# Side-chain changes in a minibinder against a pyridoxamine 5'-phosphate oxidase domain protein

The target is a pyridoxamine 5'-phosphate oxidase N-terminal domain-containing protein from Pseudomonadota.

Target sequence: MVSTNTVFDAFIQTHRWAVLTHLKRGGAPASSMVAYAVEGNSIVVSTPGKTFKRRAMERDPRVNLCVINNREPFNFVSIEGTVTIETERLEDSTRRVFENIEAVGYAVPENLGQWLKASDRVILRIAPKHFHGVIRSV

Starting minibinder, 75 residues: GPLDGLSEEEFEEAIEYMRAFMKEEFGVDVDEDASDEEVLAVFRRLALKNLNEYVNYEDYLQELIEEFLDAYAEQ

Folding the sequences together gives this model.
Amino acid sequence: MVSTNTVFDAFIQTHRWAVLTHLKRGGAPASSMVAYAVEGNSIVVSTPGKTFKRRAMERDPRVNLCVINNREPFNFVSIEGTVTIETERLEDSTRRVFENIEAVGYAVPENLGQWLKASDRVILRIAPKHFHGVIRSV
Amino acid sequence: GPLDGLSEEEFEEAIEYMRAFMKEEFGVDVDEDASDEEVLAVFRRLALKNLNEYVNYEDYLQELIEEFLDAYAEQ
């Protein structure tokens, strides 16, 4: 369970795409589209590790993860939280993320351990703190 | 490009920032006697091998220069 709001939690548990917003060194926000998975009470995202956004999140761990339904009625849950960057034991979290997007053509790499090292991947582990959203049935 | 708007002073500081960046992120220590052109050439090679989510070298360099300018403004 990620959120005590059961409507928000159900939405988060059944989706896979989000906009991740981080803070640059000067405080300006920057966003990217990510796939995520739920892992216990946390949310995990796989991303390349040698990036300026990873450097920024190490310096300022405040993030927003806006989980989206990218079709009408454009439901969303905005998740304010903090990120920890993981560089070891990435295989389980990475597999969970790729399993969420396999149906749309993003297969789990055949040799996952080798791929993780060759791609310098990291896991962003987001600890949620605050939630708001709009969930419409239509 | 991203270097064109820098003053001579800012350019010198950007090169030093770039040296530190390469050491921190890639463990690359560029010779202190290397020219600015040599430092830029090493940086370009590293950036091209590590573009990841950036479209091209210019986008990668732009990110470095923005990070530099933010750090420079904090002084």

All structures here are predictions, and every verdict on binding is computed from them rather than measured.

## Round 1: E66→K

E66→K raises a flag for a possible large loss of predicted affinity. In the starting design, E66 on the binder's third helix forms a salt bridge with target K24. Lysine puts like charges together, which may account for the loss, although the variant cannot be placed reliably on the target. The starting design is kept.

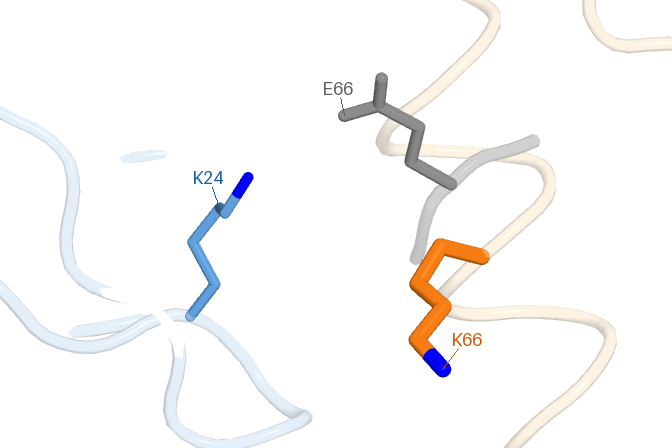
E66→K beside target K24, with the old side chain in gray, the new one in orange and the target residue in blue. These views use one predicted model apiece and draw its polar contacts as dashes; a bond that most other predictions lack is treated as absent in the text.

## Round 2: L64→V

With L64→V, the binder is predicted to hold the target much less strongly. L64, also on the third helix, rests against the ring of target F52. Valine is shorter and less suited to a helix, so it probably supports this packing poorly. No dependable model of the complex emerges, and leucine stays.

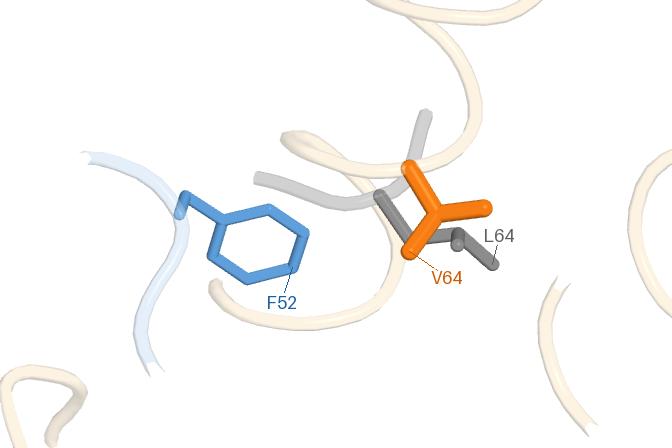
L64→V beside target F52.

## Round 3: N50→H, E53→M and Y60→D

The bottom line on N50→H, E53→M and Y60→D is far poorer predicted binding. In the binder's loop, N50 grazes target K50, while E53 lies against target T51 and K53, pairing with the latter's charge. Binder Y60, on the third helix, touches target F52. Losing a salt bridge and an aromatic contact could each be costly, but the variant's position is too uncertain to tell. All three changes are dropped.

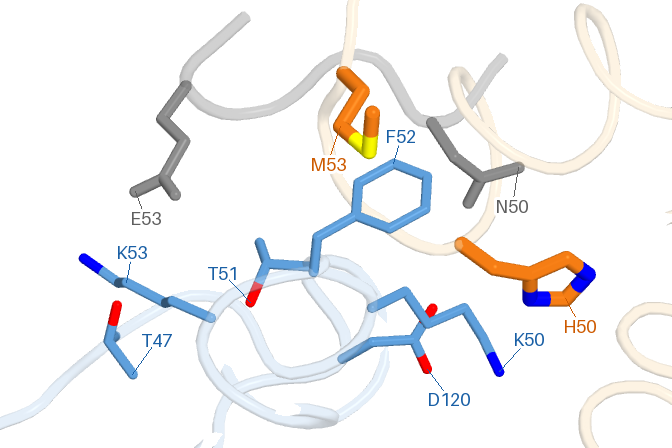
E53→M and N50→H, with the variant overlaid on the earlier design's pose, among target T47, K50, T51, F52, K53 and D120.

## Round 4: Y17→E, F21→M and E24→D

Relative to the best design so far, Y17→E, F21→M and E24→D are predicted to be highly detrimental to binding. All sit on the binder's first helix, where Y17 brushes target R25 and R55, F21 presses against target F52 and R55, and E24 forms a salt bridge with that same R55. The changes remove two rings and shorten an acid. They leave no trustworthy binding arrangement and are set aside, with none singled out as the cause.

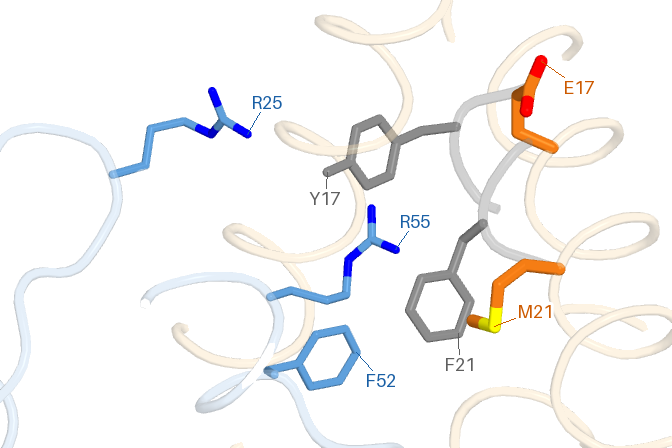
F21→M and Y17→E near target R25, F52 and R55.

## Round 5: G1→N, L48→K and L64→V

Together, G1→N, L48→K and L64→V severely compromise computed affinity. Neither G1, at the binder's N-terminus, nor L48, on its second helix, has a lasting contact with the target. L64→V, next to target F52, has already unsettled the modelled complex by itself and may be enough to do so again here. The starting design remains the best so far.

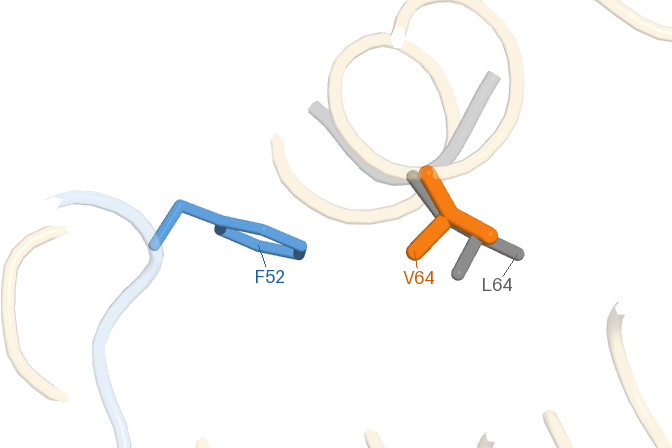
The L64→V change of this round, with target F52.

## Round 6: A71→Y

Carrying A71→Y, the modelled complex appears more stable than that of the best design so far. Near the end of the binder's third helix, alanine and tyrosine both touch target R25. A ring can offer an arginine a broader surface, but the contact partner is unchanged and the reason for the gain is uncertain. Y71 is carried forward.

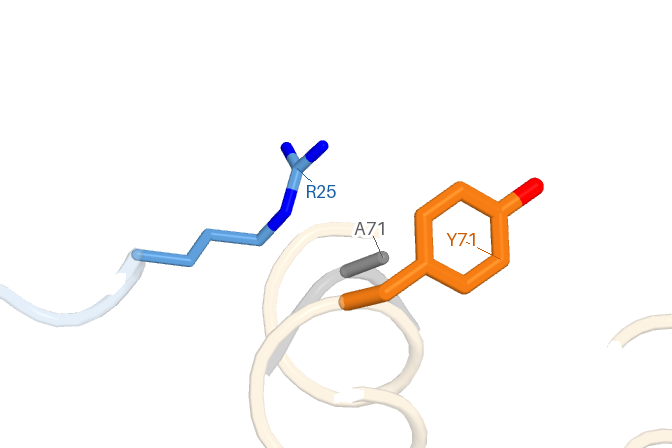
A71→Y beside target R25.

## Round 7: E32→P, N50→H and N52→E

E32→P, N50→H and N52→E signal a possible gain in predicted affinity. All lie in binder loops. H50 settles against target K50, which asparagine only grazes. Binder E52 keeps the contact with target P48 and adds a salt bridge to target R121, while P32, like the glutamate before it, makes no steady contact. Fuller packing and the new charge pair are plausible sources of the gain, though neither is tested alone. All three changes are kept.

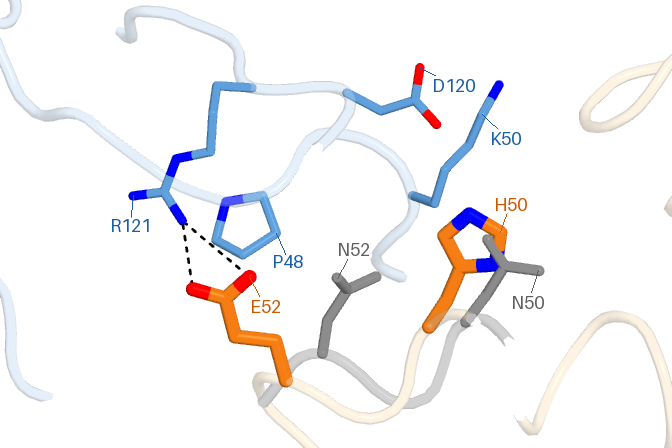
N52→E and N50→H among target P48, K50, D120 and R121.

## Round 8: E12→A and Y72→R

The net result of E12→A and Y72→R is improved predicted binding. Neither position, on the binder's first and third helices respectively, touches the target consistently before or after, so the contacts do not explain it. An effect on the binder's own fold or charge is possible. Both changes join the best design so far.

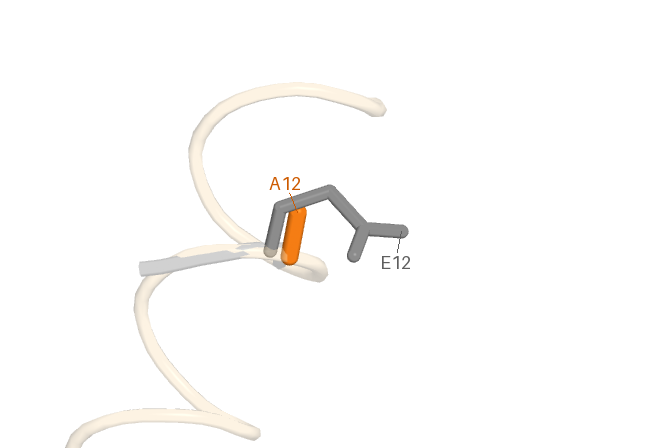
E12→A, with no target residue near enough to be drawn.

## Round 9: Y54→L

Y54→L is expected to be very harmful to binding, compared with the best design so far. From the binder's loop, Y54 lies against target T51 and F52 and hydrogen-bonds to the F52 backbone. Leucine, lacking both ring and hydroxyl, sustains none of this. Neighbouring binder E53 also loses its current hydrogen bond to target T47, its packing against target P48 and its salt bridge with target K53. The tyrosine seems to anchor this part of the loop, and it is retained.

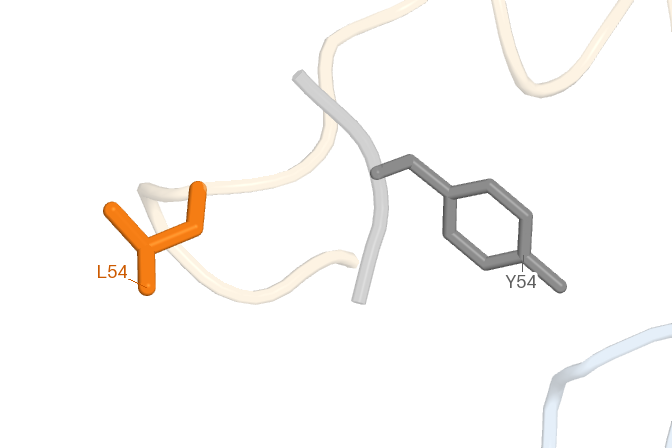
Y54→L, with the old binder overlaid on the new pose and no target residue near enough to be drawn.

## Round 10: E25→D, E63→D and E74→D

The combination of E25→D, E63→D and E74→D sharply reduces predicted affinity. Each acid keeps its charge but loses a methylene. On the binder's first helix, D25 preserves the backbone hydrogen bond to target K50 and the salt bridges with target R54 and R55. On the third, D63 still touches target F52, but D74 only skims target R25 and loses its salt bridge.

Binder Y54 also stops packing against target F52, and new contacts from binder E67 to target R55 and R59 do not compensate. Reach appears to matter as well as charge, though the responsible position is unclear. The glutamates stay.

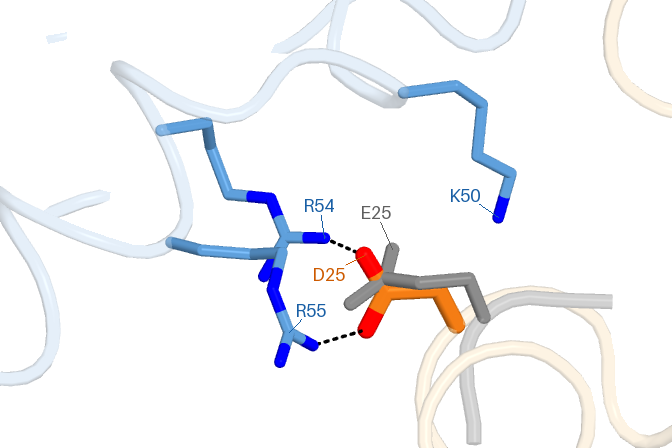
E25→D with target K50, R54 and R55.

## Round 11: E24→D, E52→R and D70→S

If the binder takes on E24→D, E52→R and D70→S, it is predicted to bind less strongly. Binder D24 loses the salt bridge with target R55, presumably by falling short. Binder R52 still touches target P48 but cannot pair with the like-charged target R121. On the third helix, S70 stays against target R25 and adds a hydrogen bond to its backbone. The lost charge pairs seem to outweigh that addition, and the set is discarded.

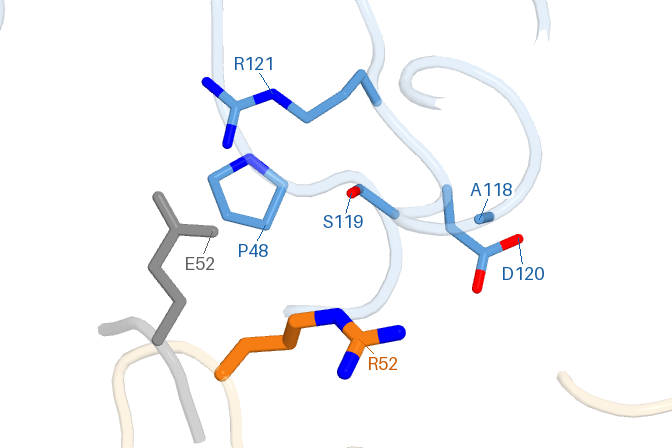
E52→R near target P48, A118, S119, D120 and R121.

## Round 12: Y71→A

The bottom line on Y71→A is that predicted binding is essentially unaffected. The restored alanine still touches target R25, and binder H50 gains a contact with target D120. The advantage of tyrosine in round 6 may therefore depend on the rest of the sequence, which has since changed. With no gain from reverting, Y71 stays.

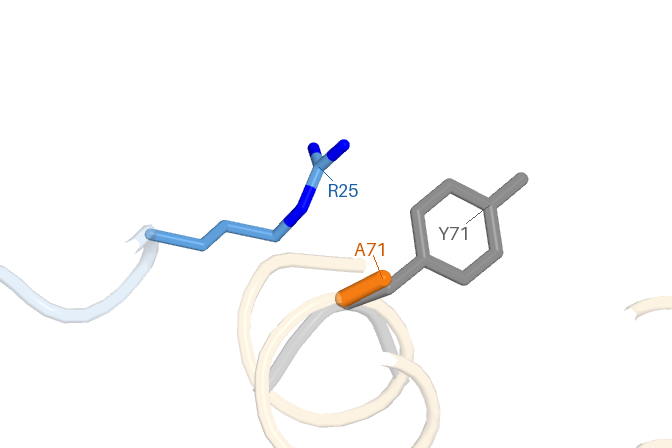
Y71→A beside target R25.

## Round 13: Y71→F

Relative to the best design so far, Y71→F is likely neutral for predicted binding. Phenylalanine meets target R25 as tyrosine does, so the hydroxyl appears dispensable, in keeping with the tolerance for alanine. The design continues with Y71.

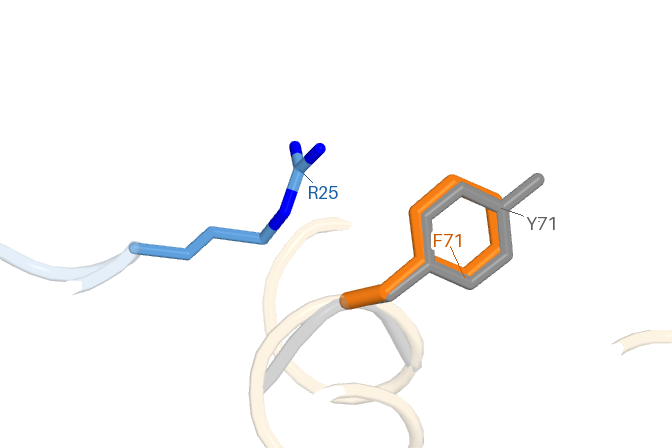
Y71→F beside target R25.

## Round 14: F21→D

The F21→D change greatly compromises modelled affinity. Aspartate forms a salt bridge with target R55 but gives up the ring's packing against target F52 and R55. Meanwhile, binder E24 loses its own bridge to that arginine, binder E52 parts from target R121, and binder E67 leaves target F52. A new charge pair seems a poor trade for hydrophobic packing, especially when it replaces an existing pair. F21 is kept.

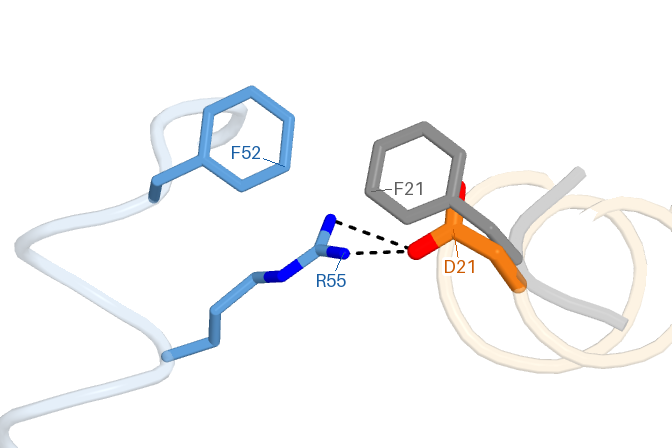
F21→D with target F52 and R55.

## Round 15: F21→V, Y60→N and E63→R

Carrying F21→V, Y60→N and E63→R, the predicted complex appears far less stable than that of the best design so far. All three original binder residues touch target F52, and Y60 by now also hydrogen-bonds to the backbone of target K50. The changes probably strip cover from the target's ring while adding positive charge near a basic surface. The variant finds no reliable placement to confirm this and is dropped.

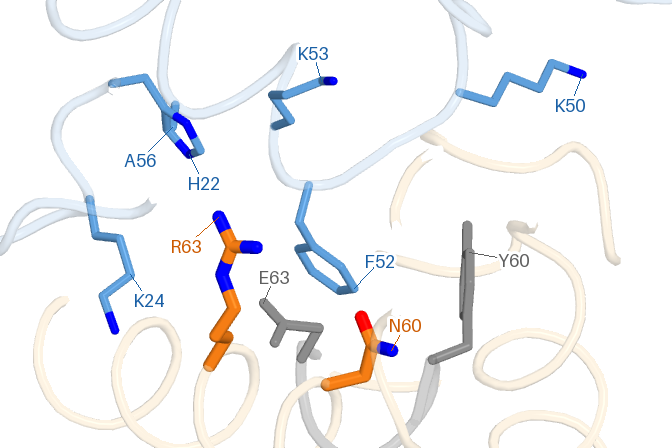
E63→R and Y60→N among target H22, K24, K50, F52, K53 and A56.

## Round 16: Y60→L and E63→D

Y60→L and E63→D are flagged for a possible steep fall in predicted affinity. Binder L60 scarcely reaches target F52 and loses the hydrogen bond to target K50, whereas binder D63 keeps its contact with the ring. In the binder's loop, E52 separates from target R121, and E53 from target T47 and P48.

New contacts from binder L51 to target K50 and from binder E66 to target K24 do not make up the difference. The missing tyrosine is a natural suspect, but E63→D also accompanies the loss in round 10 and cannot be cleared. Neither change is kept.

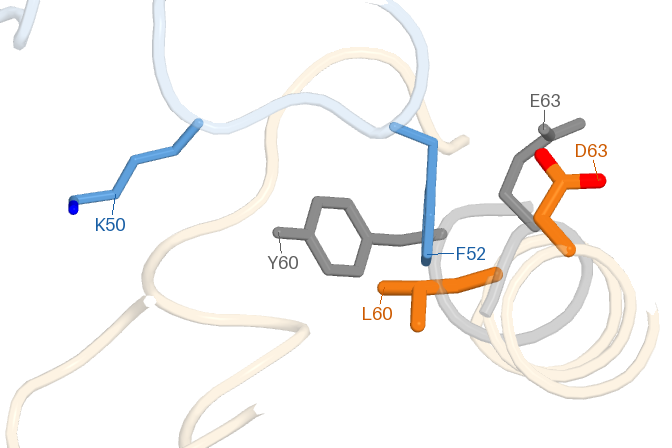
Y60→L and E63→D with target K50 and F52.

## Round 17: L64→V

When L64→V is applied to the current best design, the binder is again predicted to bind much less strongly. This time valine is seen touching target F52, but the surroundings rearrange. Binder E63 and E66 pair with target K24, and binder E67 meets target R25, while binder E52 and E53 lose their contacts with target R121 and with target T47 and P48, respectively. The shorter side chain may shift the binder at the loop's expense. Leucine stays.

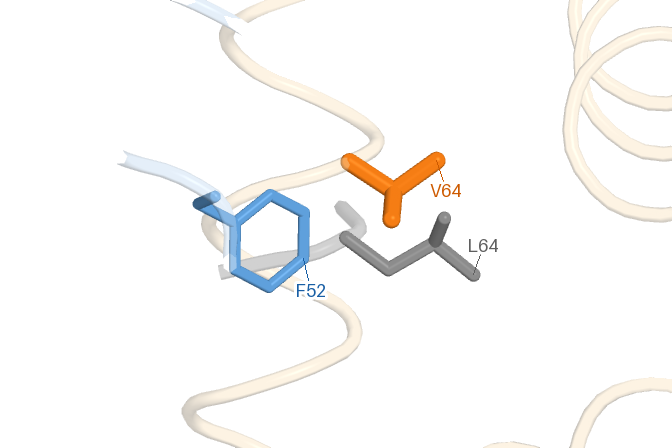
L64→V in the later design, beside target F52.

## Round 18: E24→W

The verdict on E24→W is poorer predicted binding. Although tryptophan can stack against arginine, here it only brushes target R55, and the glutamate's salt bridge is gone. As with aspartate in round 11, the result suggests that binder position 24 benefits from both negative charge and reach. E24 is retained.

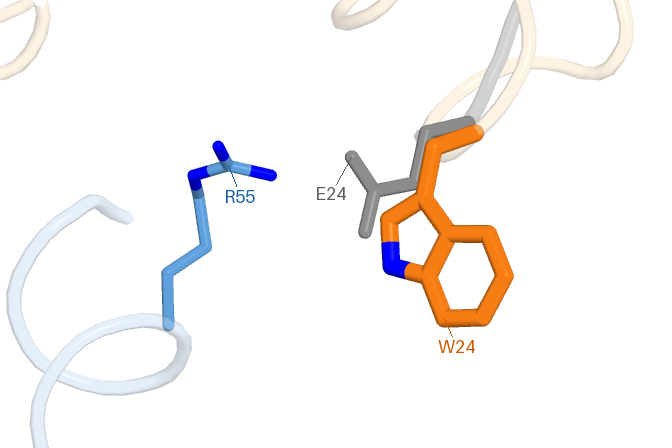
E24→W beside target R55.

## The final design

The best design overall comes from round 8. It carries E12→A, E32→P, N50→H, N52→E, A71→Y and Y72→R, has a confidently modelled interface, and is predicted to bind far better than the starting design.

Final sequence: GPLDGLSEEEFAEAIEYMRAFMKEEFGVDVDPDASDEEVLAVFRRLALKHLEEYVNYEDYLQELIEEFLDYRAEQ

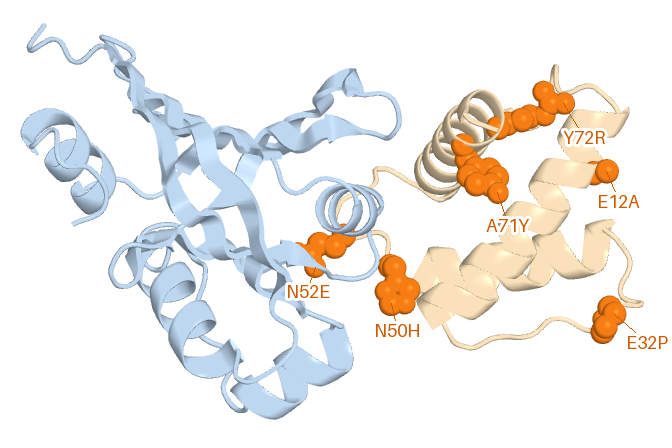
The whole final complex, with the target in pale blue, the binder in pale orange and the side chains that differ from the start as orange spheres.

## What this target wants from a binder

The predictions favor a binder that closely surrounds target F52, here with F21, Y54, Y60, E63, L64 and E67. Single changes give the clearest support to phenylalanine at 21, tyrosine at 54 and leucine at 64. Tyrosine at 60 is supported only by grouped changes, but like Y54 it combines ring packing with a hydrogen bond to the target's backbone.

Around this centre the target is basic, and the predictions favor glutamates that reach its charges. Binder E24, E25 and E67 pair with target R55, and E25 also with target R54. Binder E52, E53 and E74 pair with target R121, K53 and R25, respectively. Binder F26 and H50 add packing against target K50, while binder position 71 accepts alanine, phenylalanine or tyrosine in the final setting.

The changes to avoid, on these predictions, are shrinking the side chains around target F52, trading a ring there for a charge, and shortening or reversing the interface acids. Added contacts count for little when the binder's loop loses its hold on target T47, P48 and R121.